The surface this binder covers is a patchwork of helices and loops, where aromatic rings and methionines sit among glycine-rich stretches and scattered charges. It belongs to our target, a DUF4125 family protein from Eubacteriales. The 77-residue minibinder lays its second helix across that surface, with further contacts from its first and third.

Target sequence: MFGFKDEEERLKAVEDIIQKEWDMFQKVHNIGGRAGCQDDWNTFHIMRFSQYSAWNDFMIKSYANDTEEAISHGRNLVMEKYAFMMEFTDPLYYKRELESHMPVLDLEAMNMVEEISWYMVDCEKELADQYPKLARAGRPIEAGGDASGFTSVETYAKGELKTYSKNTLKLYLDYVRENRAAGKNLALMVRDTMVKMYGYRSIEDAENKL

Starting binder: MTPEELWEETKEMEKRMLKEIDDVDDDDDDDDDDDDDDDDDARRKKAFLRFVLFERQTTILARVLNKGMVGGILAAR

Folding the sequences together gives this model.
């Protein structure tokens, strides 16, 4: 697998992914109808774009293929993410009604999900120490915090990672290990991009103005 | 809390936060210099509050999925 020819080609791939995810998000069915966030493209785009801007080219290419394969097989990755999260938020219902219909992850894939999510949780803890006001705006960090009715960073991360192909998981795990060895914090990189897209000068600027 | 109760609480939270967003005072763009950074503070605050609202809405989606429809969709593949 090779990287993108230039930044323009990379950005086109990212925007194509986000559009596909937006279309999938429109088809997520809630008990009371549409959620307000399903009508907020600008916020959706900022959140997804900031995530992918922190990825390397190989991860973007692999995940672009995952979205194309999902569509060709009638799969909705966004709905699957929320369904996987139900293992944590409604485990009895998940086990009885959903699990047999979900994609099956083998032990290798599950181990990669666990290691990547551990890194993401650790990164969010560091972010919360440095930028507590920004952290309060987000989710609780660990799955134990789900008891308040809100899903955690950990639960969301695991739900999403379980929708990835094994190839994307392997590339992500390599990237996680590389960032960890270099002392880099992926959550900080994503959040810095996000606040700059909102017009703040930096993550520090946003924190000071909250 | 049942999924139905959580959904209704989320709609009430949505109403409250949308009012908060609408109440952000754009008059902060009255400025005494040409830099106009203060003029944009209200716009950035509205955008950030929309992020907070979005995040809070998405934190409950895994609990409020329409189970009959999700199960039917998954089973049909």
């Amino acid at each position: 697998m090779f990287g993108f020819k230039d930044e323009e080609e990379r950005l086109k791939a990212v925007e194509d992914i986000i559009q596909k995810e937006w279309d999938m998000f429109q088809k997520v069915h809630n008990i009371g109808g549409r959620a307000g966030c399903q009508d907020d493209w600008n916020t959706f785009h900022i959140m997804r774009f900031s995530q992918y801007s922190a990825w390397n080219d190989f991860m973007i290419k692999s995940y672009a293929n995952d979205t194309e394969e999902a569509i060709s097989h009638g799969r909705n990755l966004v709905m699957e993410k929320y369904a996987f999260m139900m293992e944590f938020t409604d485990p009895l219902y998940y086990k009885r009604e959903l699990e047999s219909h979900m994609p099956v992850l083998d032990l290798e894939a599950m181990n990669m999900v666990e290691e990547i999510s551990w890194y993401m949780v650790d990164c969010e803890k560091e972010l919360a120490d440095q930028y507590p006001k920004l952290a309060r705006a987000g989710r609780p960090i660990e799955a134990g915090g789900d008891a308040s009715g809100f899903t955690s960073v950990e639960t969301y991360a695991k739900g999403e990672l379980k929708t990835y192909s094994k190839n994307t998981l392997k590339l992500y795990l390599d990237y996680v290990r590389e960032n960890r060895a270099a002392g880099k914090n992926l959550a900080l990189m994503v959040r810095d991009t996000m606040v700059k897209m909102y017009g703040y000068r930096s993550i520090e600027d946003a924190e000071n103005k909250l | 809390m049942t999924p139905e109760e959580l959904w209704e609480e989320t709609k009430e939270m949505e109403k409250r936060m949308l009012k908060e967003i609408d109440d952000v005072d754009d008059d902060d763009d009255d400025d005494d210099d040409d830099d106009d950074d203060d003029d944009d503070d209200a716009r950035r605050k509205k955008a950030f509050l929309r992020f907070v609202l979005f995040e809070r809405q998405t934190t409950i989606l895994a609990r409020v999925l329409n189970k009959g429809m999700v199960g039917g969709i998954l089973a049909a593949r």

All structures and binding changes here are a computational model's predictions, not laboratory observations. Each variant makes one or more swaps in the template, meaning the best binder so far, beginning with the sequence above.

Problem: What does L61R, late in the binder's second helix, do to binding?

Solution: It brings a large predicted loss. Binder L61 rests against the target's F25 and Y82, whereas the arginine variant cannot be placed reliably. A charged group is probably a poor substitute for leucine beside these rings.

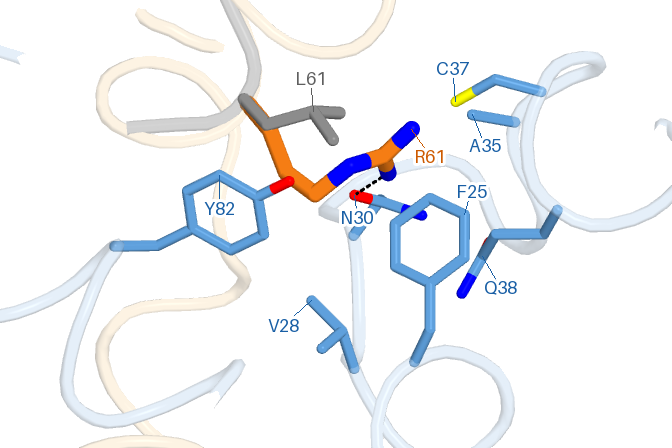
L61R near target F25, N30 and Y82, with the old side chain gray, the new one orange and target residues blue. Only one of the repeated predictions is pictured each time, with dashes for its possible hydrogen bonds; the discussion ignores those that don't recur across predictions.

Problem: How does E55L, in the middle of that helix, fare?

Solution: Computed binding goes down. Leucine adds contacts with target M47 and F150 but cannot keep glutamate's salt bridge to target R139. The charge pair seems worth more than the extra nonpolar contact.

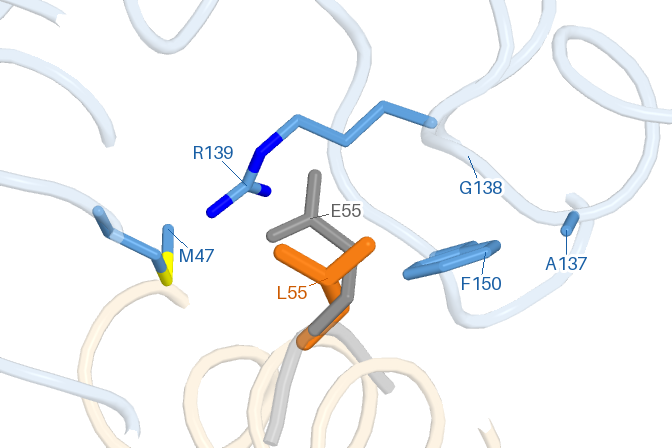
E55L beside target M47, R139 and F150.

Problem: What happens when K67E reverses a charge in the third helix?

Solution: Predicted affinity is lower. The lysine pairs with target D90, touches M86 and Y93, and hydrogen-bonds to Y93 through its backbone. Glutamate holds no lasting contact, plausibly because D90 repels it.

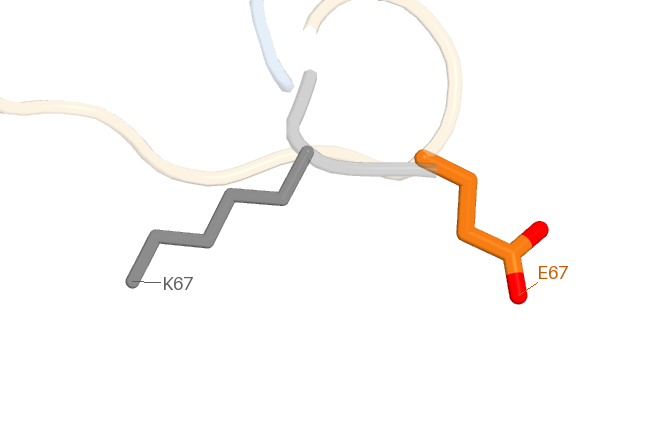
K67E, with the old binder overlaid on the new pose and no target residue near enough to draw.

Problem: What if the swaps are E55L+L65N, the second in the loop between helices two and three?

Solution: The pair gives a predicted loss. The salt bridge to target R139 disappears again, and binder N65 trades leucine's packing against target Y82 and M86 for a backbone hydrogen bond with H29. The binder also shifts. Since E55L is unfavorable alone, the asparagine's share is unclear.

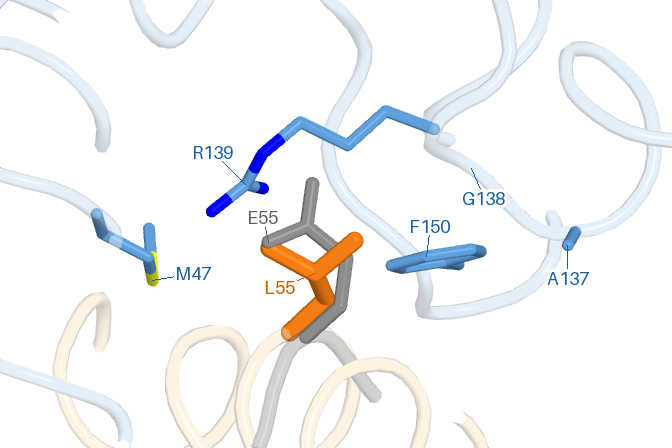
E55L in the double variant, with target M47, G138, R139 and F150.

Problem: Does R44Q, early in the second helix, make a difference?

Solution: Yes, computed binding goes up. Binder R44 lies along target Y198, G199 and Y200, with its positive charge close to that of target K209. Glutamine stays against G199 and Y200 and hydrogen-bonds to the G199 backbone. Both the new bond and relief from repulsion may help. R44Q joins the template.

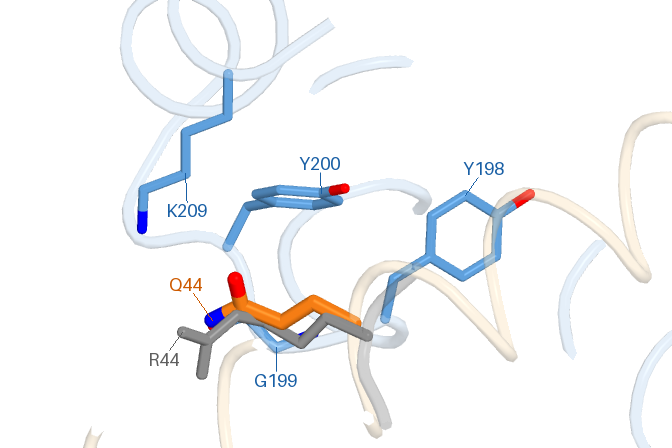
R44Q alongside target Y198, G199, Y200 and K209.

Problem: How does the same stretch of helix respond to R43H+F48R?

Solution: Predicted affinity is much lower, and no dependable bound arrangement emerges. In the template, binder R43 only grazes target Y198, while binder F48 sits against target A137 and L210. Putting a charge on that nonpolar patch is the likelier cause, though neither swap is tested alone.

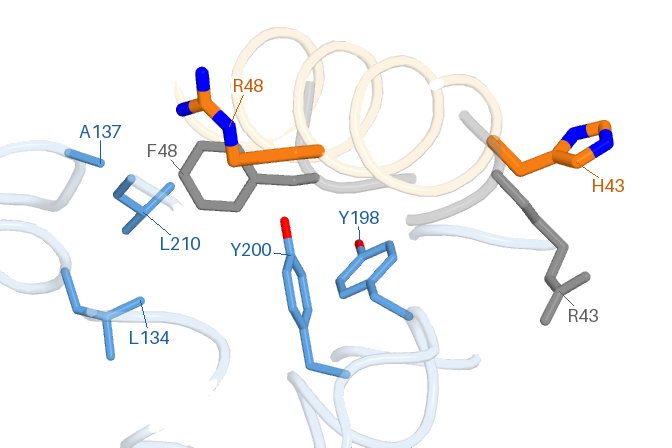
R43H+F48R with target L134, A137, Y198 and L210.

Problem: What comes of L61R+R77K, which includes the binder's last residue?

Solution: Computed binding falls sharply. Binder R61 hydrogen-bonds to target N30 and still touches Y82, but leaves F25. Binder K77 behaves much like the arginine it replaces, pairing with target E80 near the positive R75. Given its result alone, L61R is the main suspect.

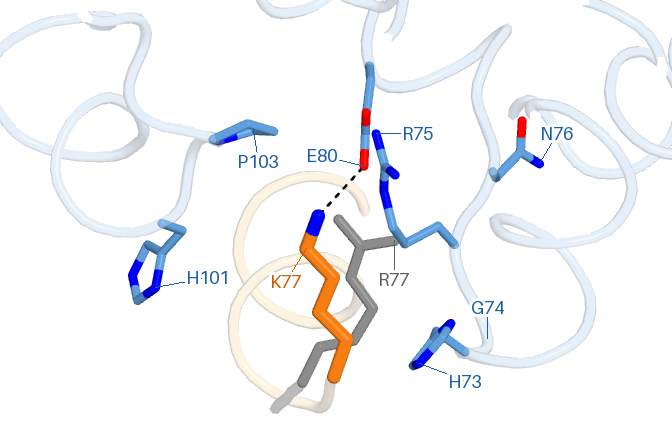
The R77K swap near target R75, N76 and E80.

Problem: What is the effect of T59Y, which adds a ring to the second helix?

Solution: The result is a predicted loss. Tyrosine lies against target G149, F150 and T151, but the backbone hydrogen bonds that tied binder T59 to T151 are gone. Binder W7 also loses part of its hold on the target loop around G33. The ring may be too bulky to let the backbones meet.

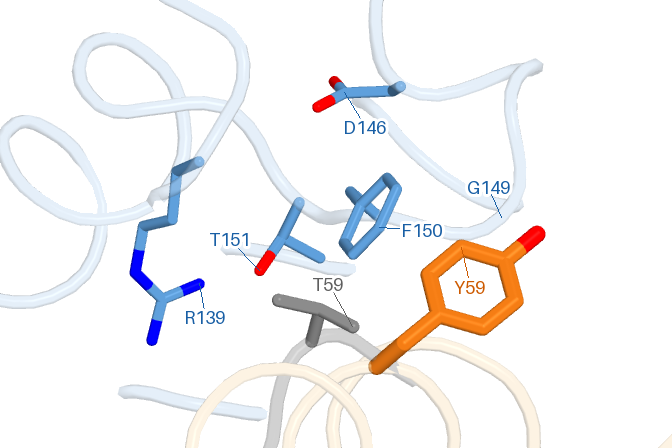
T59Y next to target G149, F150 and T151.

Problem: Where does G71L, in the third helix, take binding?

Solution: Predicted affinity is higher. Glycine hardly reaches target Y93 and L98, while leucine settles against E97, L98 and H101. It probably fills unused space, and leucine also generally favors a helix more than glycine does. Although binder I73 loses contact with target M79, G71L is carried forward.

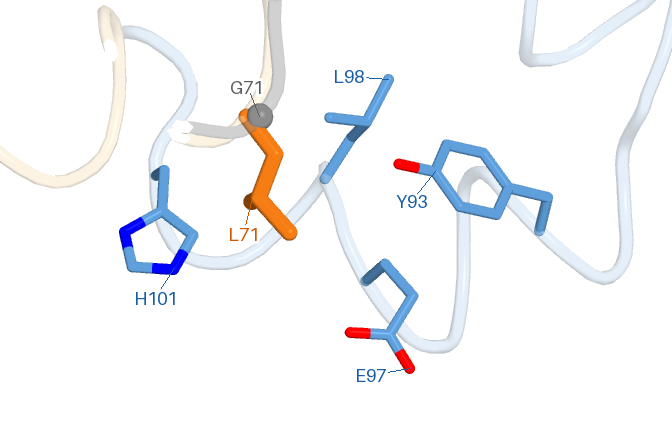
G71L with target Y93, E97, L98 and H101.

Problem: How do L6I+L65F, in the first helix and the loop after the second, work together?

Solution: They produce a large predicted loss. Binder F65 keeps target M86 but exchanges Y82 for Y93 and L98. Neither residue at binder position 6 makes a steady target contact, yet neighboring W7 loses target G33, R34 and A35. Either swap could be responsible.

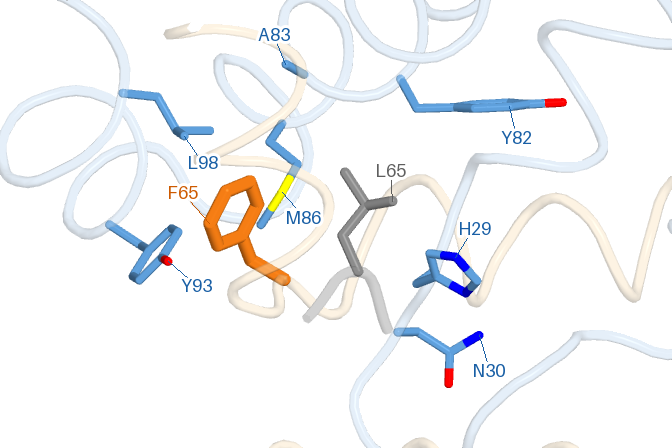
The L65F swap among target Y82, M86, Y93 and L98.

Problem: What does A62G do near the end of the second helix?

Solution: It lowers computed binding. The backbone hydrogen bond to target T89 survives, but the contact with target M85 goes with alanine's methyl group. That small piece of packing may matter, and glycine may also loosen the helix.

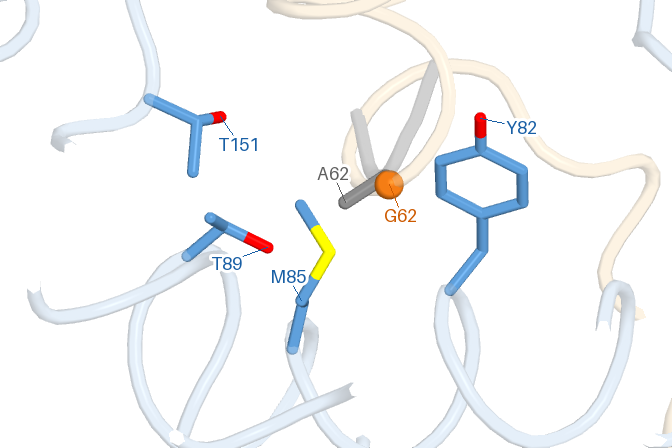
A62G beside target M85 and T89.

Problem: What about T59S+L65M, in the second helix and the loop that follows?

Solution: This variant shows a predicted gain. Binder S59 preserves the backbone hydrogen bonds to target T151 and touches F150 instead of R139. Binder M65 retains target Y82 and M86 while also reaching V28 and A83, suggesting that a flexible nonpolar chain suits this pocket. The credit cannot be divided, and both swaps enter the template.

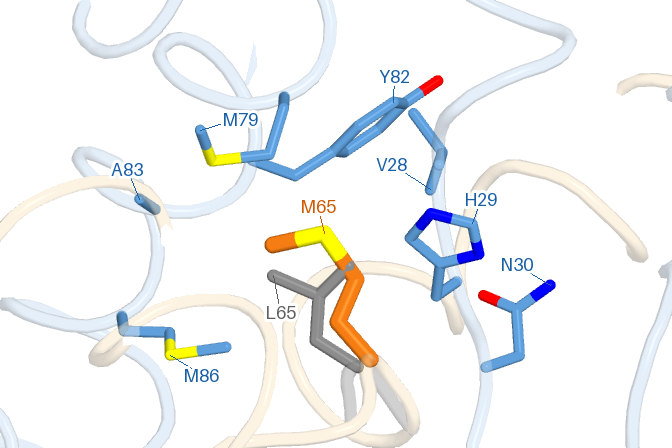
The L65M swap among target V28, Y82, A83 and M86.

Problem: Does L6K, in the first helix, change anything?

Solution: Computed binding drops steeply. Binder L6 merely brushes target G149 and lysine finds no steady partner, so the direct contacts do not explain the size of the effect. Elsewhere, binder E4 loses target I31, and the backbone-to-backbone bond between binder S59 and target T151 breaks. Perhaps the leucine helps position the binder's own helices.

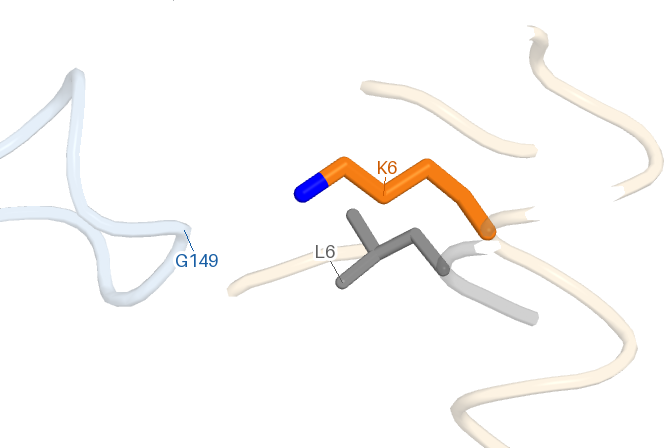
L6K with target G149.

Problem: How does the second helix take to A62R?

Solution: Predicted affinity is far lower. Arginine keeps the contact with target M85 and forms a salt bridge with D146, but the backbone hydrogen bond to target T89 is lost. So are binder R63's bond to the D146 backbone and binder S59's backbone pairing with target T151. The long side chain appears to disrupt an existing network.

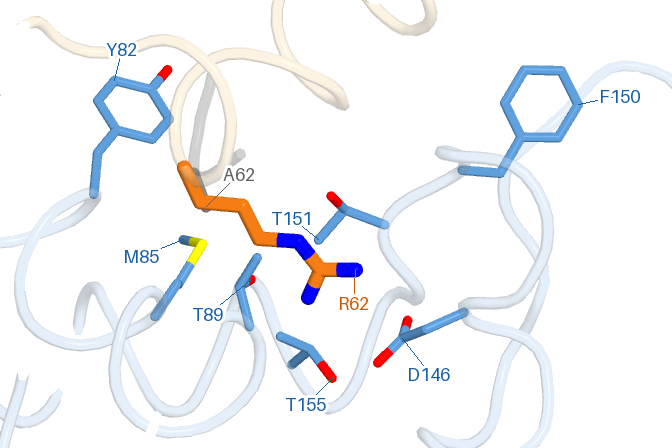
A62R near target M85, T89, D146 and T151.

Problem: What follows from K67R+I73Y, both in the third helix?

Solution: Computed binding is about the same. Binder R67 maintains the salt bridge to target D90. Binder Y73 hydrogen-bonds to target E80 and the N76 backbone and lies against M79, where isoleucine made little contact. Losses elsewhere, including binder L74's contact with M79, may offset these additions. The template stays as it is.

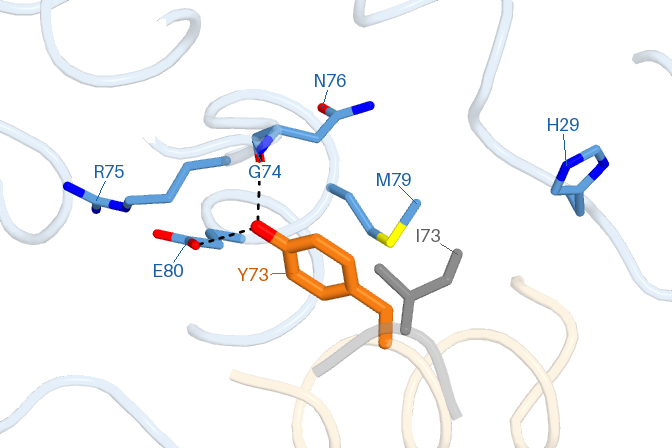
The I73Y swap beside target N76, M79 and E80.

Problem: How does Q57L, midway along the second helix, compare?

Solution: Predicted affinity is essentially unchanged. Leucine covers target G36 and C37 as glutamine does, without the hydrogen bond to the C37 backbone. That bond apparently adds little on balance, and the swap is not kept.

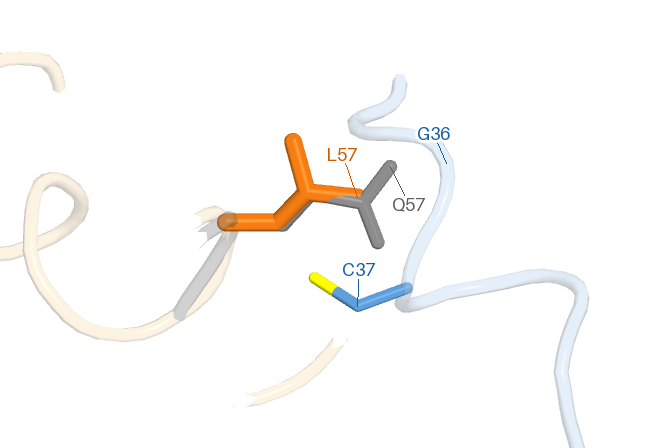
Q57L against target G36 and C37.

Problem: What happens when D41E lengthens an acidic side chain early in the second helix?

Solution: Computed binding holds roughly level. Binder D41 forms a salt bridge with target K209, whereas glutamate has no consistent partner. This charge pair seems dispensable, though the template keeps its aspartate.

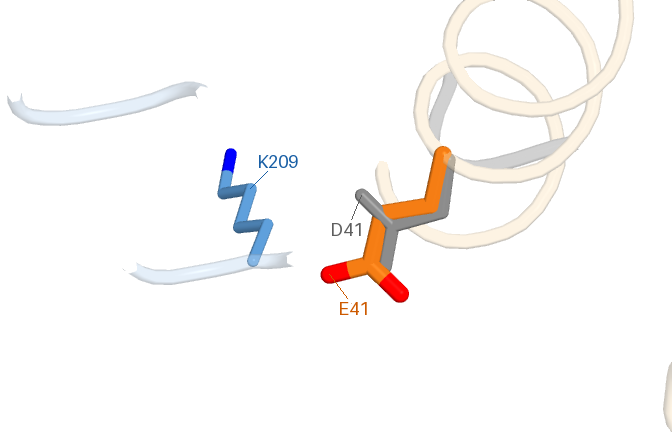
D41E with target K209.

The best design overall carries R44Q+T59S+L65M+G71L. It shows a large predicted gain over the starting binder, and its interface is modelled with confidence.

Final binder: MTPEELWEETKEMEKRMLKEIDDVDDDDDDDDDDDDDDDDDARQKKAFLRFVLFERQTSILARVMNKGMVLGILAAR

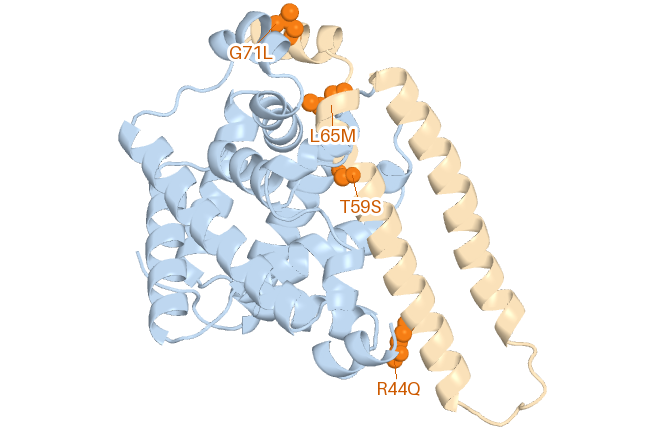
The final complex, with the target pale blue, the binder pale orange and side chains that differ from the start as orange spheres.

So what does this target want? The predictions favor nonpolar side chains sized to their sites. On the binder, that means leucine at 61 against target F25 and Y82, leucine at 71 against target L98 and H101, and alanine at 62, where both glycine and arginine do worse. Phenylalanine at 48 and methionine at 65 also look suitable, though that evidence comes from paired swaps. Binder W7, F51 and F54 make broad contacts but are untested.

Among the binder's polar positions, the predictions favor glutamate at 55 for target R139, a positive charge at 67 for target D90, and neutral glutamine at 44 near target K209. A small serine or threonine at 59 preserves the backbone pairing with target T151. Binder positions 41, 57 and 73 seem more forgiving.

The computed results argue against arginine on the nonpolar patches, bulk at binder positions 59 and 62, and lysine in place of binder L6, however little that residue touches the target. They favor adding contacts where there is room while leaving the backbone hydrogen bonds around positions 59 to 63 intact.